# Antibody variants against a RidA family protein

The target is a RidA family protein from Alphaproteobacteria: MADNGVKILDPDGAFKPTGTWSLGTRAGDFVFVAGMRGLDPKTNLLVEGVEARITQAFLNMQLIAKSEGATLQDAVRLVVYVTDMDLYRGVTNQVQEKLWDGGPFPPRTILEVAGLNQEDFFEVEGTFYAPQ

The starting antibody Fv, with heavy and light chains each numbered sequentially: VH: EVQLVESGGGLVQPDGSLRLSCAVSGYTLAGSKYSNWIRQAPGKGLEWVASVDRDGNAYYNPSVKGRITISRDDSKNTFYLQMNSLRAEDTAVYYCARYFSEDDDEPKFVWGQGTLVTVSS VL: DIQLTQSPSSLSASVGDRVTITCRASQSIKRPGHILENWYQQKPGKAPKLLIYAASLLVSGVPSRFSGSGSGTDFTLTISSLQPEDFATYYCQQRGSYLWTFGQGTKVEIK

Predicted structure:
């Protein structure tokens, strides 16, 4: 743990970062989860199917949040990145409807980006309220 | 309300030219990533023709390569299909269409009513 | 080029029948996770209407007798109990950012 009050998260069952980033951090009551894409945690391959891949990205984020006692319902902020707003925003909304059981929903920014790693189309990061 | 209205269809001779227009309302062209033309020959299925993105990049079905140009004019909220060297197989109803989603909505696919292009000697 | 082939190309059915239409791509798609699998209904003289997107997500207002399944190169549309208003032509589509491929259509007619 860094001496500045920031805890680096490395939960069992999550894939390992391959570069200059961490899966998440805790500072006080808040957990910050890195941008998650729809990688299958068992195979490290992108899940096939647009809905399934978006769902897996949220589940990968939840895995990190759950290691600190939070669930998706404890999200206080989401940022969603898509490569095509018209094509992927509607599917994202339906996935969120399912995963939040119809709401309430956290504050969200969704934006269109020129590209994502591995020519992917979806990434999500989140901040969670997880008091101990 | 999002609406798209095609115009400019008609009868044209083989090797002739025709310019189709799609006037849009209820949104600005920059508000969609793609503006699209789709055609349907009589008794046949749907065929994508061309798309132009908000940056002005154009994409074409190989079946029309070198003969068709898509363009846009944001000031008129209109995009165009310039068709040259027309052939009998280009006879079709030409639709403009928008596939989009709003922040709280599912995807929508809104079509114009279409404009008939007939290539006949 | 990639073509989508629908099976069957046409069918006759009675009100109340279960109808299944399949869509298969002629070649693998380079980025199958990027592609939405859509279904459209078209009635004579009308533009197509989106029924299903992303293989299985039903557009609001579309009756629950419509359903979709599958992904990638093989996906299906099912109407569980055909109604009089469902006699139409149905198209499958694979939709990417700039890629648009439609199936040839399946005409569903009254028996």
């Amino acid at each position: 743990m860094a001496d500045n009050g920031v805890k680096i998260l490395d939960p069992d069952g999550a894939f390992k970062p391959t570069g200059t980033w961490s899966l998440g951090t805790r500072a006080g009551d808040f957990v910050f989860v890195a941008g998650m894409r729809g990688l299958d945690p068992k195979t490290n391959l992108l899940v096939e199917g647009v809905e399934a891949r978006i769902t897996q990205a949220f589940l990968n984020m939840q895995l990190i949040a759950k290691s600190e006692g939070a669930t998706l319902q404890d999200a206080v902020r989401l940022v969603v990145y898509v490569t095509d707003m018209d094509l992927y925003r509607g599917v994202t909304n339906q996935v969120q409807e399912k995963l939040w059981d119809g709401g309430p929903f956290p504050p969200r920014t969704i934006l269109e980006v020129a590209g994502l790693n591995q020519e992917d189309f979806f990434e999500v990061e989140g901040t969670f309220y997880a008091p101990q | 309300e999002v609406q798209l209205v095609e115009s400019g269809g008609g009868l044209v001779q083989p090797d002739g030219s025709l310019r189709l227009s799609c006037a849009v309302s209820g949104y600005t062209l920059a508000g969609s990533k793609y503006s699209n033309w789709i055609r349907q020959a009589p008794g046949k299925g749907l065929e994508w023709v061309a798309s132009v993105d908000r940056d002005g990049n154009a994409y074409y079905n190989p079946s029309v390569k070198g003969r068709i140009t898509i363009s846009r004019d944001d000031s008129k909220n209109t995009f165009y299909l310039q068709m040259n060297s027309l052939r009998a197989e280009d006879t079709a109803v030409y639709y403009c269409a928008r596939y989009f989603s709003e922040d709280d909505d599912e995807p929508k696919f809104v079509w114009g009513q279409g404009t008939l292009v007939t290539v006949s000697s | 080029d990639i073509q989508l082939t629908q099976s069957p190309s046409s069918l006759s059915a009675s009100v109340g029948d279960r109808v299944t239409i399949t869509c298969r791509a002629s070649q693998s798609i380079k980025r199958p996770g990027h592609i939405l699998e859509n279904w459209y209904q078209q009635k004579p003289g009308k533009a197509p209407k989106l029924l299903i997107y992303a293989a299985s997500l039903l557009v609001s207002g579309v009756p629950s007798r419509f359903s979709g399944s599958g992904s990638g190169t093989d996906f299906t549309l099912t109407i569980s109990s055909l109604q009089p208003e469902d006699f139409a032509t149905y198209y499958c589509q694979q939709r990417g950012s700039y890629l648009w491929t439609f199936g040839q259509g399946t005409k569903v007619e009254i028996k």

All structures and outcomes here are computed, not measured, and real binding may differ.

## 1. Heavy S32G

Heavy Ser32, in CDR-H1, grazes target Asp86. What does S32G do to affinity?

Result: It is predicted to reduce it sharply, and no reliable pose emerges. Glycine removes the hydroxyl and frees the backbone, which may loosen the loop.

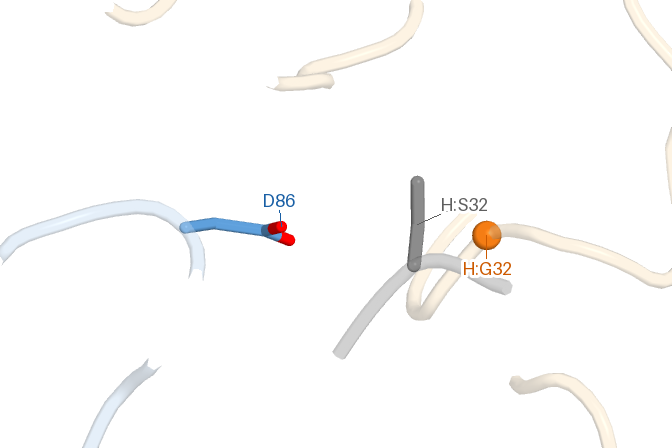
Heavy S32G near target Asp86, with the old side chain gray, the new one orange and target residues blue. The close-ups each come from a single predicted structure, whose polar contacts are dashed; the text goes by what most predictions agree on, which may be fewer bonds.

## 2. Heavy Y99A

Heavy Tyr99, in CDR-H3, lightly touches target Asp86 and Leu87. Does Y99A do anything to binding?

Result: Yes, modelled binding weakens greatly, leaving the placement uncertain. Such light contact hardly explains the loss, so the ring may also support the loop.

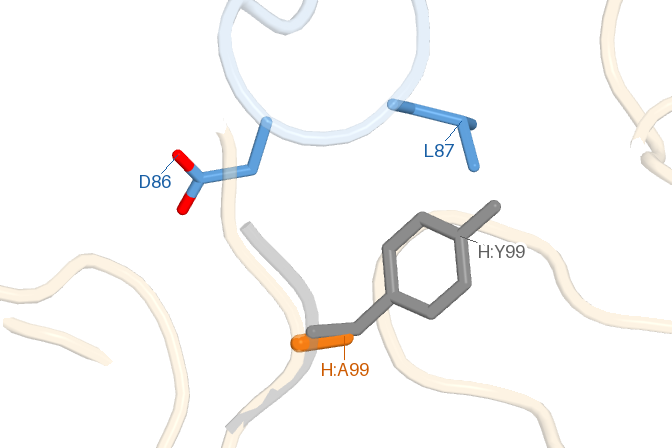
Heavy Y99A beside target Asp86 and Leu87.

## 3. Heavy K33N

Heavy Lys33, in CDR-H1, hydrogen-bonds to the target's Thr83 backbone, packs against Asp84 and forms a salt bridge with Glu112. Its own backbone bonds to target Asp86. How does K33N change binding?

Result: It severely erodes predicted binding, with no dependable pose. Asparagine probably lacks the reach and charge to serve this acidic patch.

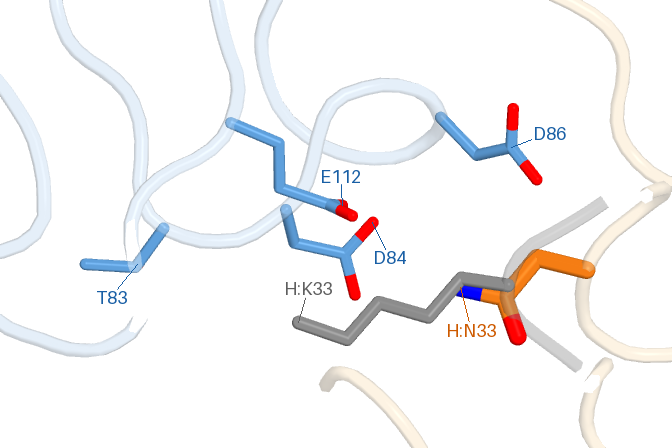
Heavy K33N with target Thr83, Asp84, Asp86 and Glu112.

## 4. Heavy Y99K

The reference, still the starting design, has heavy Tyr99 brushing target Asp86 and Leu87. Is Y99K worth pursuing?

Result: No, it is expected to bind far worse, and its position is unresolved. Lysine could in principle pair with the aspartate, but like alanine it lacks the ring, which seems to matter more.

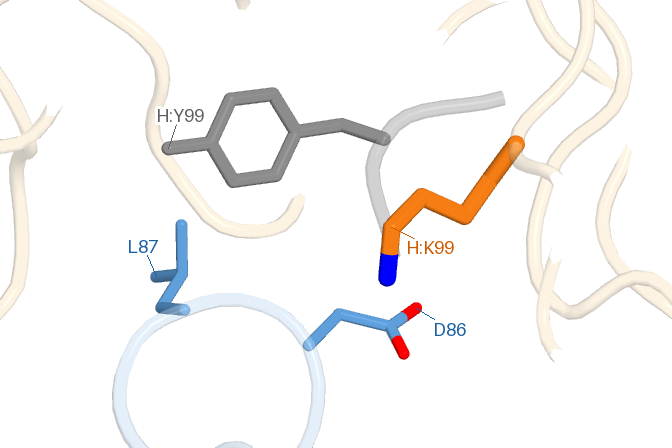
Heavy Y99K next to target Asp86 and Leu87.

## 5. Light G33K

Light Gly33, in CDR-L1, just meets target Gly49, Val50, Arg53 and Phe121. What happens to binding with G33K?

Result: It likely falls steeply, as the model finds no convincing arrangement. A long, positive side chain may crowd this spot or repel target Arg53.

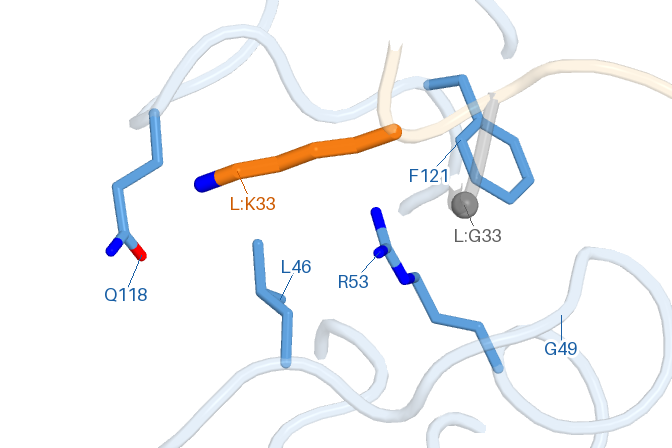
Light G33K among target Leu46, Gly49, Arg53, Gln118 and Phe121.

## 6. Heavy S101M

Heavy Ser101, in CDR-H3, hydrogen-bonds to the backbone of target Met85 and Gly90, while its own backbone bonds to target Arg89. Would S101M be preferred over the reference?

Result: No, the reference is predicted to bind far better. The variant has no trustworthy pose, perhaps because methionine is bulky and has no hydroxyl to offer the target's backbone.

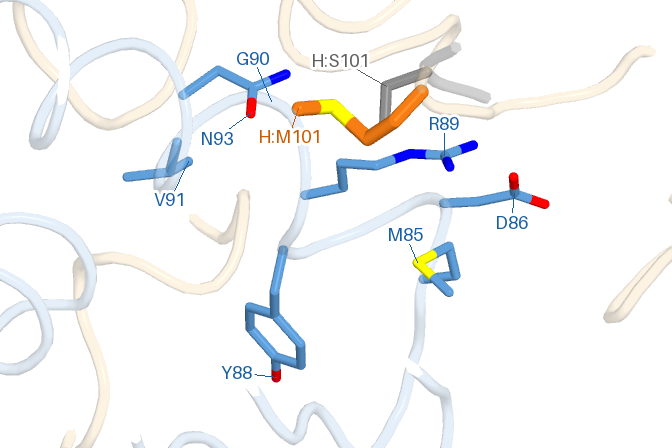
Heavy S101M laid onto the reference pose, near target Met85, Arg89 and Gly90.

## 7. Heavy S101D

The same heavy serine bonds with target Met85, Arg89 and Gly90. What does S101D do to affinity?

Result: Computed affinity drops heavily, and the docking is uncertain. Aspartate is polar but normally cannot donate a hydrogen bond. Together with methionine, it suggests that this site needs a small, neutral donor.

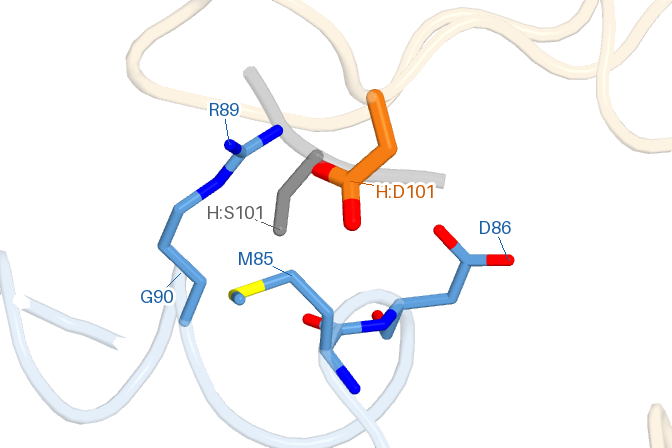
Heavy S101D with target Met85, Asp86, Arg89 and Gly90.

## 8. Heavy E106R

Heavy Glu106, in CDR-H3, has only glancing contact with target Gly90 and Gln94. Does E106R affect binding at all?

Result: Yes, it greatly weakens predicted binding, and no clear pose remains. The contacts do not explain this, though reversing the charge might disturb the loop.

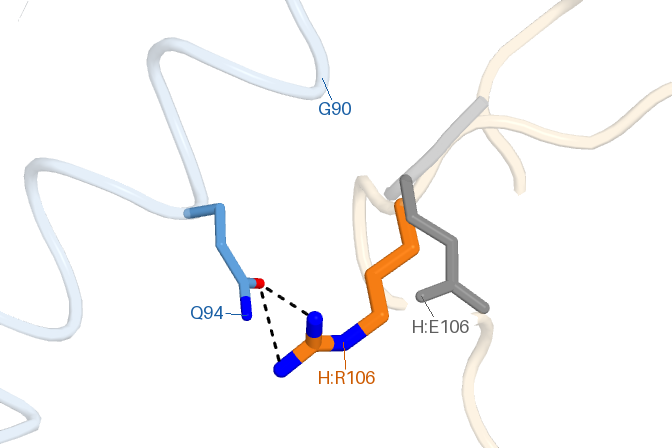
Heavy E106R near target Gly90 and Gln94.

## 9. Light L36Y

Light Leu36, in CDR-L1, rests against target Val50 and Leu87. How does L36Y change binding?

Result: It erodes modelled binding, though less than the preceding mutations, and the pose is doubtful. Leucine suits these greasy neighbors, whereas tyrosine may be too large or too polar.

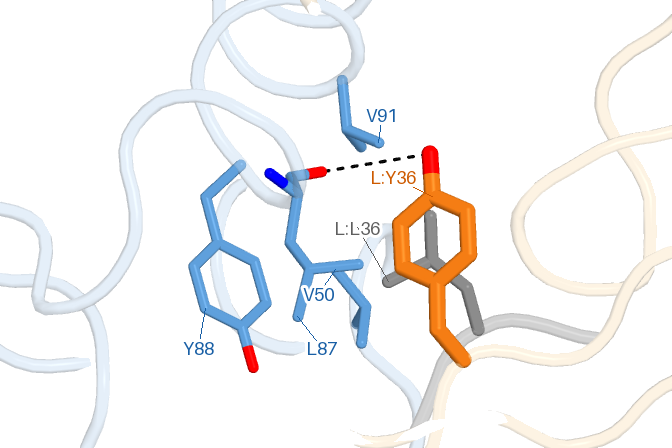
Light L36Y among target Val50, Leu87, Tyr88 and Val91.

## 10. Heavy F109L

Heavy Phe109, in CDR-H3, makes no lasting contact with the target. Is F109L worth pursuing?

Result: Yes, it is predicted to bind better and becomes the reference. Leucine makes no steady contact either, and light Ser56 loses its hydrogen bond to target Glu51. The contacts do not account for the gain, which may come from how the loop sits within the antibody.

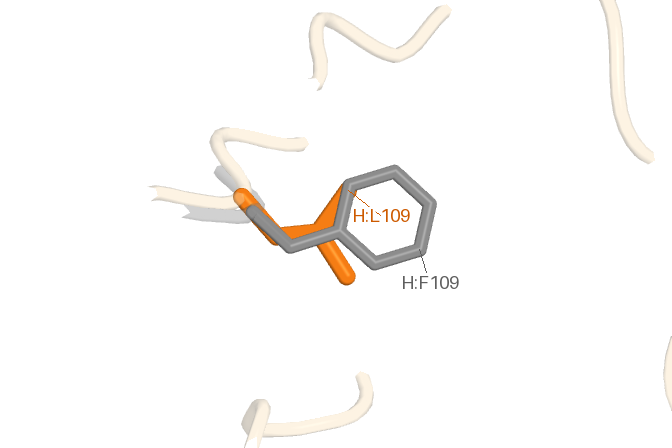
Heavy F109L, with no target residue close enough to be drawn.

## 11. Heavy R54Q

The reference now carries heavy F109L. Its heavy Arg54, in CDR-H2, forms a salt bridge with target Glu112. What happens to binding with R54Q?

Result: It likely goes far down, with no credible pose. Glutamine is shorter and neutral, so it presumably cannot replace arginine's hold on the carboxylate.

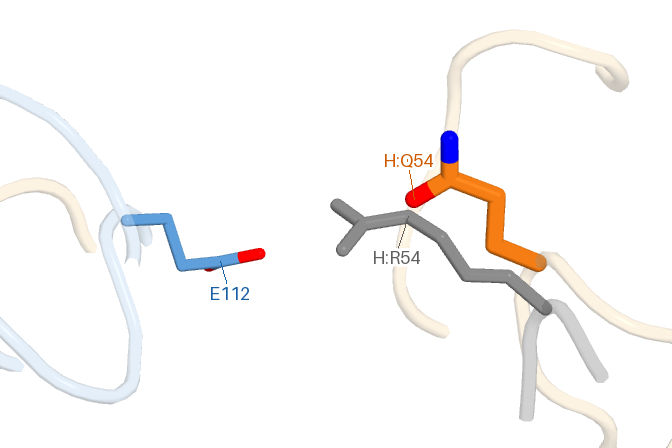
Heavy R54Q laid onto the reference pose, beside target Glu112.

## 12. Heavy R54K

Heavy Arg54 pairs with target Glu112, and R54K keeps the positive charge. Would this variant be preferred?

Result: No, the reference is expected to bind far better, and the variant cannot be placed reliably. Charge alone seems insufficient: both lysine and glutamine lack arginine's reach and its flat guanidinium group.

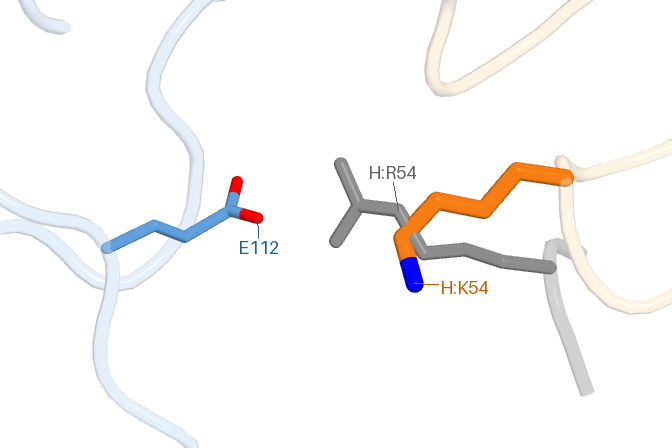
Heavy R54K beside target Glu112.

## 13. Light L57V

Light Leu57, in CDR-L2, lies against target Glu51, Val91 and Gln94. What does L57V do to affinity?

Result: It is predicted to reduce it greatly, leaving the pose unsettled. Valine is also hydrophobic, but it is shorter and branches nearer the backbone, so it may fall short of these helical residues.

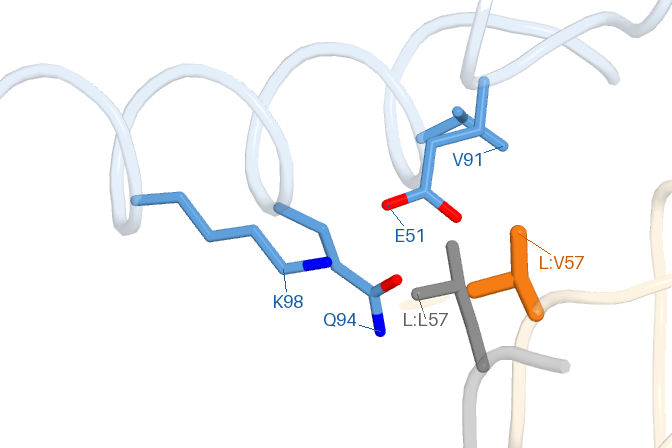
Light L57V with target Glu51, Val91, Gln94 and Lys98.

## 14. Heavy P107Q

Heavy Pro107, in CDR-H3, sits against target Gly90. Does P107Q do anything to binding?

Result: Yes, computed binding weakens markedly, with no firm placement. Proline probably stiffens the loop and fits the flat spot that glycine leaves on the helix, roles ill suited to flexible glutamine.

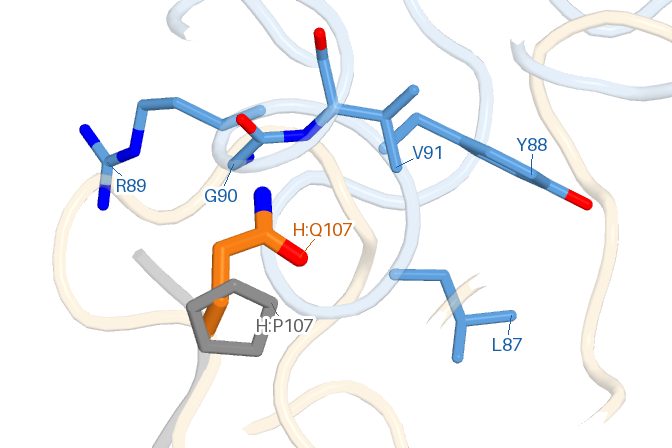
Heavy P107Q laid onto the reference pose, near target Leu87, Gly90 and Val91.

## 15. Heavy K33P

In the current reference, heavy Lys33 bonds to the target's Thr83 backbone and lies against Asp84. How does K33P change binding?

Result: It badly erodes predicted binding and yields no secure pose. Like asparagine, proline lacks the long, amine-tipped side chain these contacts seem to need, and it may also distort the loop.

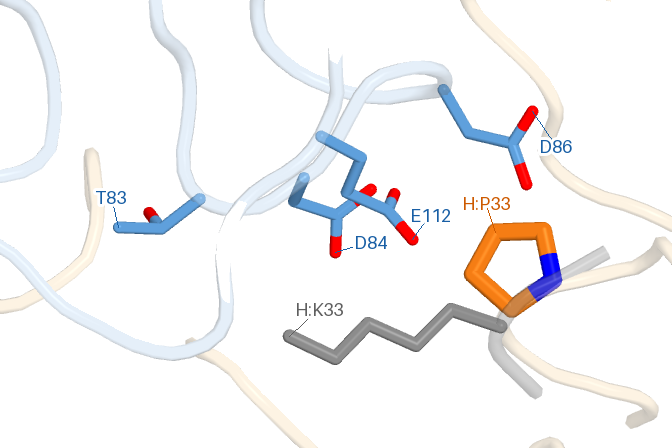
Heavy K33P laid onto the reference pose, with target Thr83, Asp84, Asp86 and Glu112.

## 16. Heavy D103E

Heavy Asp103, in CDR-H3, forms salt bridges with target Arg89 and Arg108, and its backbone bonds to target Asn93. Is D103E worth pursuing?

Result: Yes, it is expected to bind better and becomes the reference. Glutamate gives up those salt bridges, but its backbone bonds to target Asn93 and Arg108. Elsewhere, heavy Arg98 gains a salt bridge with target Asp86, and light Leu57 loses contact with target Val91. The longer side chain may let the loop settle differently.

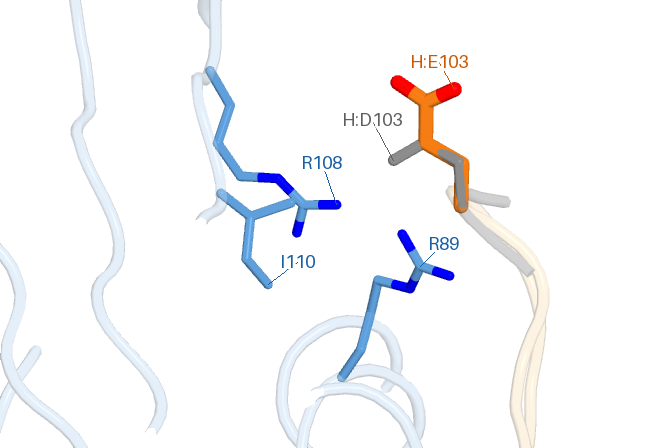
Heavy D103E near target Arg89, Arg108 and Ile110.

## The best design

The best design carries heavy F109L and D103E: VH: EVQLVESGGGLVQPDGSLRLSCAVSGYTLAGSKYSNWIRQAPGKGLEWVASVDRDGNAYYNPSVKGRITISRDDSKNTFYLQMNSLRAEDTAVYYCARYFSEEDDEPKLVWGQGTLVTVSS VL: DIQLTQSPSSLSASVGDRVTITCRASQSIKRPGHILENWYQQKPGKAPKLLIYAASLLVSGVPSRFSGSGSGTDFTLTISSLQPEDFATYYCQQRGSYLWTFGQGTKVEIK

It is predicted to bind far better than the start, with moderate confidence in the interface.

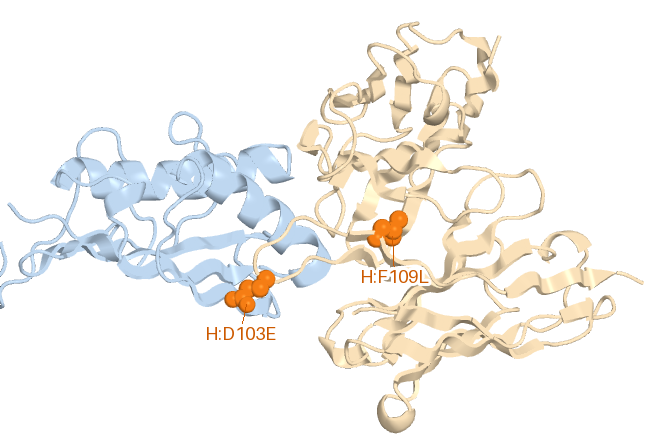
The final complex, with the target pale blue, the antibody pale orange and the mutated side chains as orange spheres.

## What this target wants

The predictions favor long, basic side chains facing the target's acidic residues: heavy Lys33 at Asp84, heavy Arg98 at Asp86 and heavy Arg54 at Glu112, where even lysine is a poor substitute. Heavy Ser32 adds a hydrogen bond to target Asp86.

Along the target's helical stretch from Met85 to Gln94, they favor a close-fitting CDR-H3, with a ring at heavy 99, serine at 101 and proline at 107. The backbones of heavy Glu103 and Asp105 bond to target Asn93. Leucine is preferred to phenylalanine at heavy 109, apparently indirectly.

On the light chain, leucines suit position 36, against target Val50 and Leu87, and position 57, against target Glu51 and Gln94. Light His34, never varied, engages target Tyr88, Glu119 and Phe121.

The predictions argue against bulk or charge at heavy 101 and light 33, reversing the charge at heavy 106, resizing the light-chain leucines, and assuming that a residue with little target contact is free to change.